Student: The target is MoeD, a predicted bacterial molybdopterin biosynthesis protein: MIKIHLNLFVTLSKYLPENSECFEIFENTSVEKLIFDLGIPLDFVKLIFINGKRQDLNYQLKHNDRVGLFPPVGGG

The starting binder is this nanobody: QVQLQESGGGLVQAGGSLRLSCTTSGFTSDRDVDSWFRQAPGEEREFVGAISRNGGYIDYADSVKGRFTISRDNAKNTFYLQMNSLKTEDTAVYYCAKTVIIEDGDDEYVDEYWGQGTQVTVSS

Here is the predicted structure of the unmutated complex.
Amino acid sequence: MIKIHLNLFVTLSKYLPENSECFEIFENTSVEKLIFDLGIPLDFVKLIFINGKRQDLNYQLKHNDRVGLFPPVGGG
Amino acid sequence: QVQLQESGGGLVQAGGSLRLSCTTSGFTSDRDVDSWFRQAPGEEREFVGAISRNGGYIDYADSVKGRFTISRDNAKNTFYLQMNSLKTEDTAVYYCAKTVIIEDGDDEYVDEYWGQGTQVTVSS
Repeated sequence: MIKIHLNLFVTLSKYLPENSECFEIFENTSVEKLIFDLGIPLDFVKLIFINGKRQDLNYQLKHNDRVGLFPPVGGG
Repeated sequence: QVQLQESGGGLVQAGGSLRLSCTTSGFTSDRDVDSWFRQAPGEEREFVGAISRNGGYIDYADSVKGRFTISRDNAKNTFYLQMNSLKTEDTAVYYCAKTVIIEDGDDEYVDEYWGQGTQVTVSS
């Protein structure tokens, strides 16, 4: 088990679990798996940030990662 | 750096209206998202609403839809929260926030900036 910090931006904040500052996950969990486990439809997540830097769905989460999920907000 | 300052909080009777302002300074980008959050004593911070810089994206928490309106005035670097039909459960410290997405070559980074908060108290 590893622990991560979750920051769900804007409208995604409603999916924030109770223990978001110290959220336990299995080792070798991808961001995609995390999104599924949080109950967030995948198309609600536009950008993924790990420790402030953009990453993709295949990123393998590490102990103490700060995970930010950002929704589609383009108005184009 | 980005700086935010809320104003317009105060005491208001239930059913009344109040308009909050958030004045921003410093770096901005076309991808900024400006948001309002609130936190009542002993509770977690709650999303209230958000607006994109170009105004094409606006969204609200279910608890405030139809009563609160977000708007912006880019000439003044200010965005607003118009709160109507206020209820006692709207009592909270209201925070404005700005989420900035920064591009550096092929990389993207996110920063989030917060104001200090303004108290809104709704009396019955």

With residues numbered sequentially along each chain, how does it sit?

Tutor: Every structure and binding outcome here is a prediction from a modelled interface, not a measurement. In the binder's CDR3, T99, I101, V110 and E112 cover the target's aromatic patch of F9, F49 and F70. Binder D107 and E108 form salt bridges with target K53 and R54, while E108 and V110 make backbone hydrogen bonds to target R54 and G52. Binder V33, F47, Y57 and D59 gather around target V10, T11 and V73.

Student: Binder E112 rests against target F9. Would E112F strengthen the grip?

Tutor: No, the predicted grip is much weaker, and the design has no reliable pose. Pairing aromatic rings can be favorable, but this site may not accommodate a rigid, nonpolar side chain.

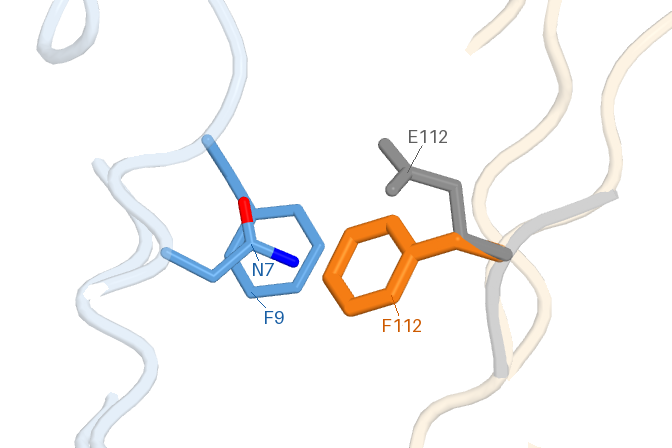
E112F overlaid on the template's pose near target N7 and F9, with the old side chain gray, the new one orange and target residues blue. Here and below, any dashes link polar atoms that lie close in one sampled model; the text goes by what most predictions agree on, which may be fewer bonds.

Student: D59 in CDR2 touches target T11. What does D59L do to affinity?

Tutor: It lowers predicted affinity and leaves the pose uncertain. A small polar residue may suit the threonine's surroundings better than leucine does.

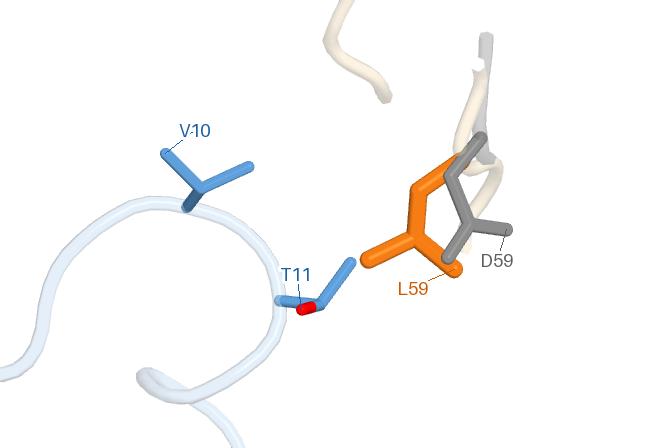
D59L overlaid on the template's pose beside target V10 and T11.

Student: Binder V110 contacts target F9, F49 and G52. I need a design at least as good as the template, our best so far. Does V110I clear that bar?

Tutor: Yes, it is predicted to surpass it, and becomes the template. Isoleucine keeps those contacts and the backbone bond and also reaches target F70, so its extra carbon probably fills the aromatic patch better. Elsewhere, binder Y109 gains contact with target G52, while binder V33 and Y57 lose target F70 and V10, respectively.

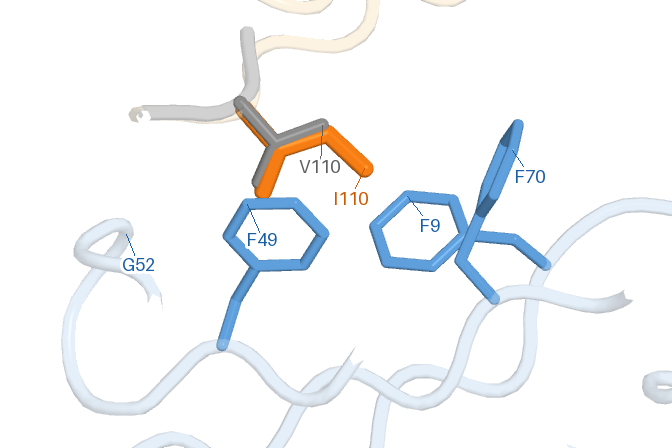
V110I among target F9, F49, G52 and F70.

Student: G56 in CDR2 grazes target G75. Would G56S tighten binding?

Tutor: No, predicted binding stays roughly where it was, and the template keeps glycine. Serine only brushes target G76, apparently adding little.

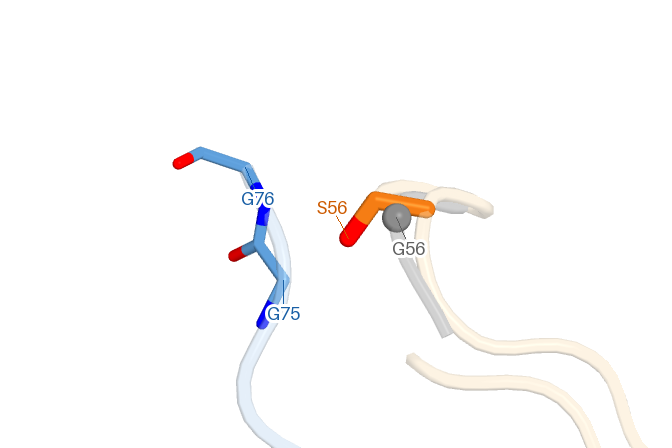
G56S beside target G75 and G76.

Student: S35 in CDR1 has marginal contact with target V10. How does S35F affect affinity?

Tutor: Computed affinity drops sharply, with no dependable pose. There may be too little room for a ring here.

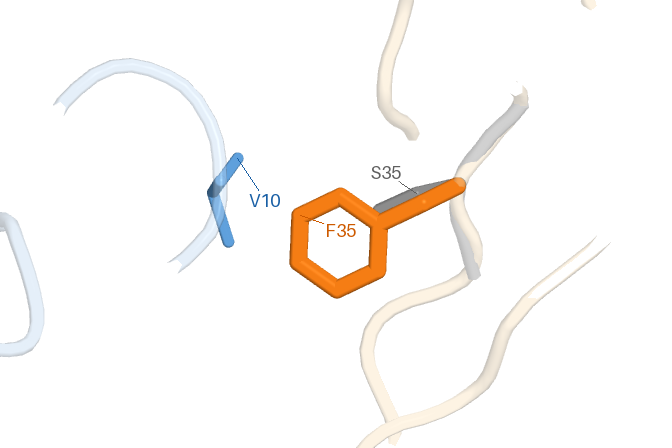
S35F overlaid on the template's pose near target V10.

Student: Binder D107 lies against target K53 in a salt bridge. Does D107W at least match the template?

Tutor: No, it is predicted to fall far short, and its placement is unresolved. Tryptophan cannot supply the negative charge, and its bulk may add to the cost.

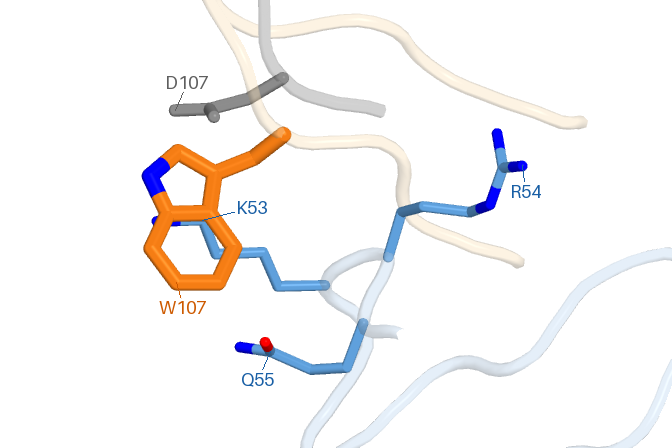
D107W overlaid on the template's pose near target K53, R54 and Q55.

Student: Binder D30, S52, D104 and D111 make no consistent target contact. Would D30S/S52N/D104E/D111Y strengthen the grip?

Tutor: Yes, modelled binding strengthens, and all four substitutions enter the template. Binder N52 hydrogen-bonds to the backbone of target V73, the other three still lack steady contacts, and binder Y109 loses target G52. Asparagine's longer reach may help, but no design tests it alone.

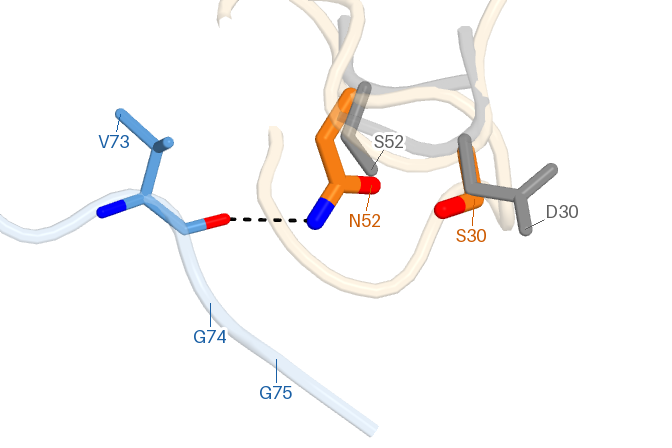
S52N and D30S, with target V73, G74 and G75.

Student: Binder E112 still leans on target F9. What does E112L do to affinity?

Tutor: It lowers expected affinity. Leucine still touches target F9, but binder T99 no longer does. As with phenylalanine, a wholly nonpolar side chain seems ill suited here.

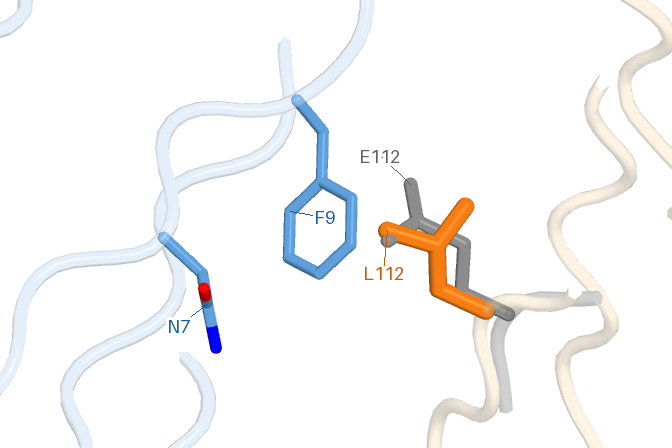
E112L beside target N7 and F9.

Student: Binder Y109 lies along target K53. Is Y109Q at least as good as the template?

Tutor: No, it falls far below it in the predictions, without a trustworthy pose. Tyrosine's broad ring may support the lysine's hydrocarbon stem or the loop's shape in a way glutamine cannot.

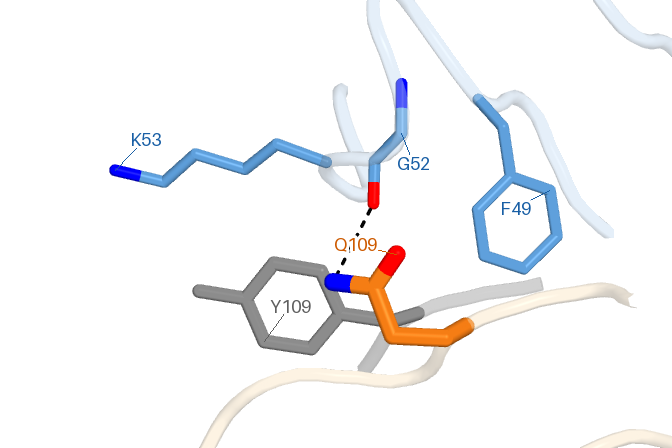
Y109Q near target F49, G52 and K53.

Student: Would E112Q, at the binder's contact with target F9, improve the grip?

Tutor: Yes, predicted binding strengthens, and Q112 joins the template. It touches the same F9, so the contacts alone don't explain the gain. Glutamine keeps glutamate's size and polarity without the charge, which may be easier to hold against an aromatic ring.

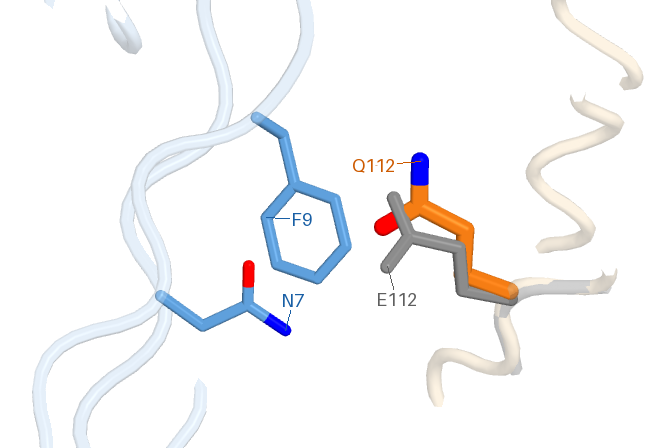
E112Q beside target N7 and F9.

Student: Binder G56 has no steady contact, D107 pairs with target K53, I110 sits in the aromatic patch, and Q112 meets target F9. What does G56S/D107E/I110V/Q112R do to affinity?

Tutor: It greatly lowers predicted affinity, and no convincing pose emerges. The design undoes the isoleucine gain, lengthens the acid and puts a charge back at 112, but their shares of the loss can't be separated.

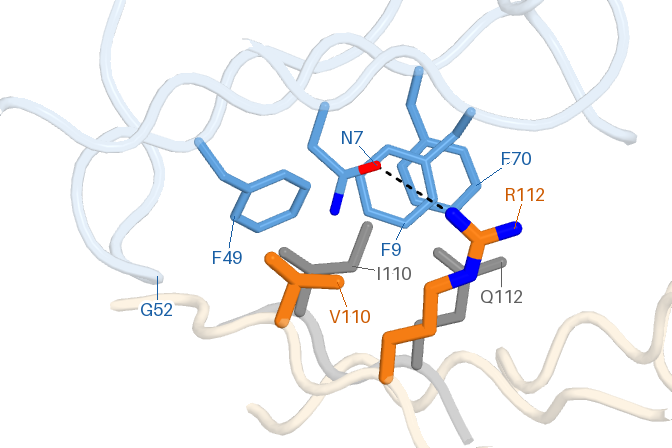
I110V and Q112R with target N7, F9, F49, G52 and F70.

Student: With binder G56 lacking a steady partner, does G56S alone measure up to the present template?

Tutor: Yes, it roughly matches it in predicted binding, but isn't carried forward. Serine merely skims target G75, again suggesting a peripheral position.

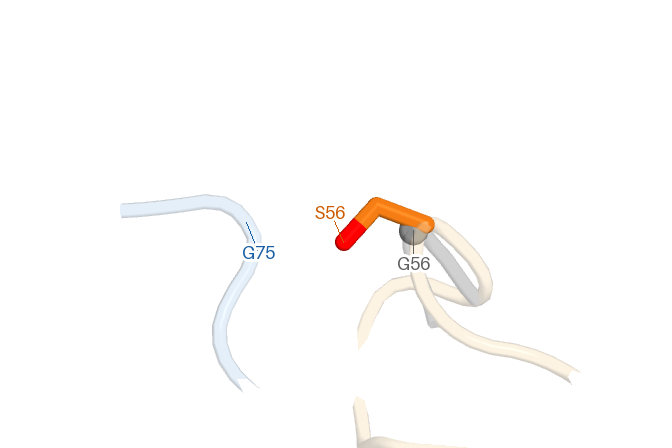
G56S beside target G75.

Student: Binder N54 grazes target G76, while Y57 and Y109 touch target V73 and K53. Binder E108 holds target R54 by backbone bond and salt bridge. Would N54S/Y57T/E108D/Y109V strengthen binding?

Tutor: No, the modelled grip is far weaker and the pose uncertain. Removing two rings and shortening the acid could cost both packing and charge pairing, though no single substitution can be blamed.

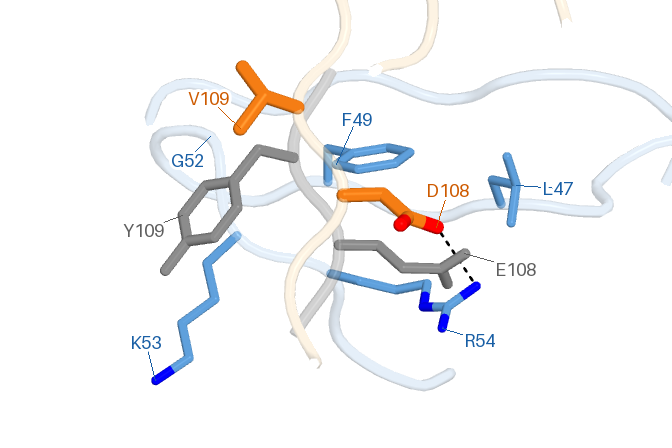
E108D and Y109V near target L47, F49, G52, K53 and R54.

Student: Binder I110 contacts target F9, F49, G52 and F70. What does I110N do to affinity?

Tutor: Predicted affinity falls steeply, and the binder can't be placed reliably. Among three phenylalanines, a polar amide probably lacks hydrogen-bond partners to replace water.

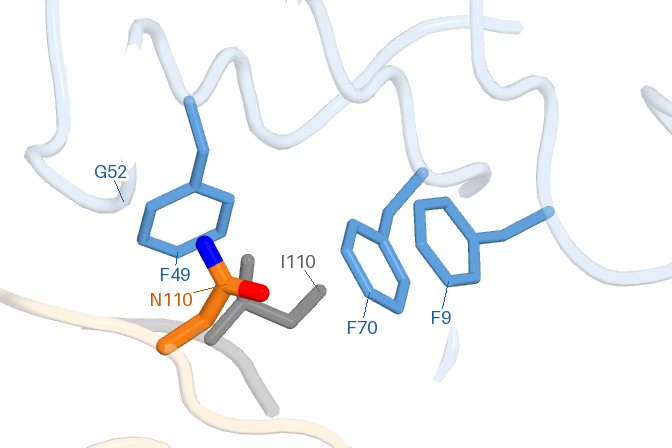
I110N among target F9, F49, G52 and F70.

Student: Y57 in CDR2 rests on target V73. Does Y57W meet the template's standard?

Tutor: Yes, it is predicted to exceed it, and becomes the template. Tryptophan keeps target V73 and adds V10, T11 and G74. Its larger ring system appears to bridge the two stretches of target chain.

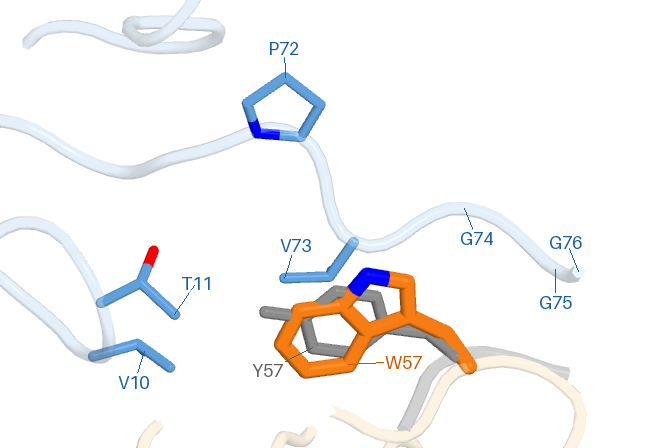
Y57W with target V10, T11 and P72 through G76.

Student: Binder G56 has no steady contact, I101 touches target F49 and F70, I110 meets all three patch rings, and Q112 touches target F9. Would G56A/I101L/I110L/Q112Y tighten the grip?

Tutor: No, computed binding weakens greatly. Binder L101 trades target F70 for L47, and L110 loses its packing against target G52 but keeps the backbone bond. Binder Y112 retains target F9, V33 regains target F70, and A56 stays unengaged. The leucines may fit less well, or a ring at 112 may again be unfavorable; the causes are entangled.

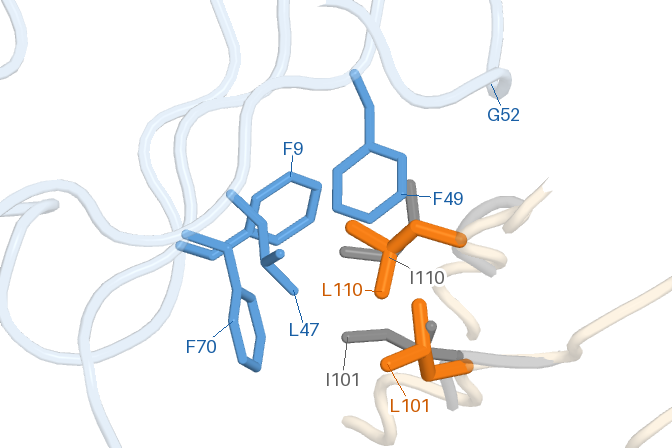
I110L and I101L with target F9, L47, F49, G52 and F70.

Student: Binder W57 spans target V10, T11, V73 and G74, binder D107 and Y109 meet target K53, and G56 remains free. What does G56K/W57F/D107A/Y109L do to affinity?

Tutor: It lowers predicted affinity substantially. Binder F57 keeps only target V73, and K56 finds no steady partner. Binder A107 and L109 still touch target K53, but the salt bridge is gone. The smaller ring and lost charge pair are plausible contributors, though neither is isolated.

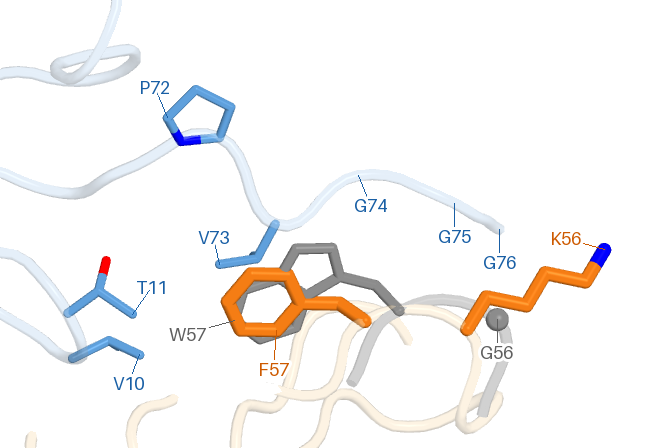
W57F and G56K with target V10, T11 and P72 through G76.

Student: Binder I110 nestles against target F9, F49, G52 and F70. Does I110F hold its own against the template?

Tutor: No, it is predicted to fall far short, with no credible pose. The ring is probably too bulky, so being hydrophobic seems insufficient here.

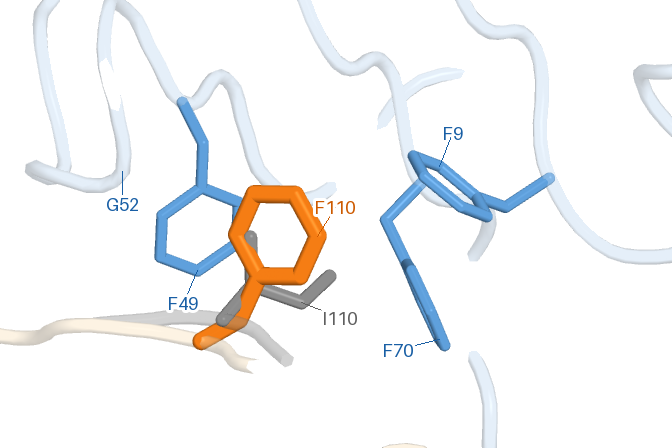
I110F among target F9, F49, G52 and F70.

Student: Which design is best overall?

Tutor: The one carrying D30S/S52N/Y57W/D104E/V110I/D111Y/E112Q, which has a confidently modelled interface and is predicted to bind far better than the start: QVQLQESGGGLVQAGGSLRLSCTTSGFTSSRDVDSWFRQAPGEEREFVGAINRNGGWIDYADSVKGRFTISRDNAKNTFYLQMNSLKTEDTAVYYCAKTVIIEEGDDEYIYQYWGQGTQVTVSS

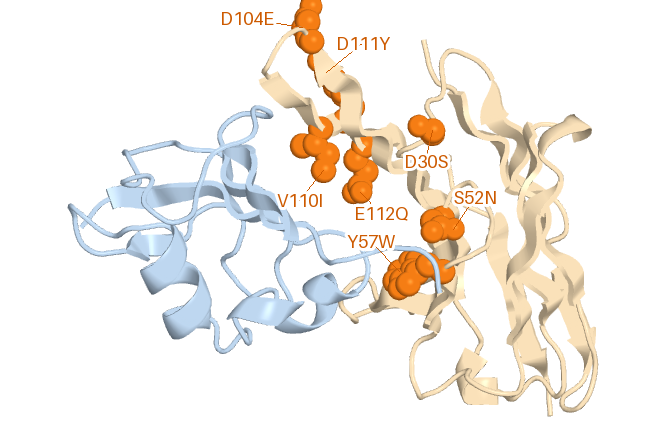
The final complex, with the target pale blue, the binder pale orange and side chains that differ from the start as orange spheres.

Student: What does this target want from a binder?

Tutor: The predictions favor a closely fitted aliphatic surface against target F9, F49 and F70: isoleucine at binder 110, alongside T99 and I101, with neutral, polar glutamine at 112. They favor tryptophan at binder 57 to span target V10, T11, V73 and G74, and aspartate over leucine at 59. Binder N52 adds a hydrogen bond to target V73, though its separate value is unknown.

Along target G52 to R54, the favored design keeps both backbone hydrogen bonds, the salt bridges from binder D107 and E108, and the ring of Y109. Serine at binder 56 makes little difference. On the binder, the predictions argue against phenylalanine at 35, 110 or 112, leucine at 112, tryptophan in place of the acid at 107, and polar amides at 109 or 110.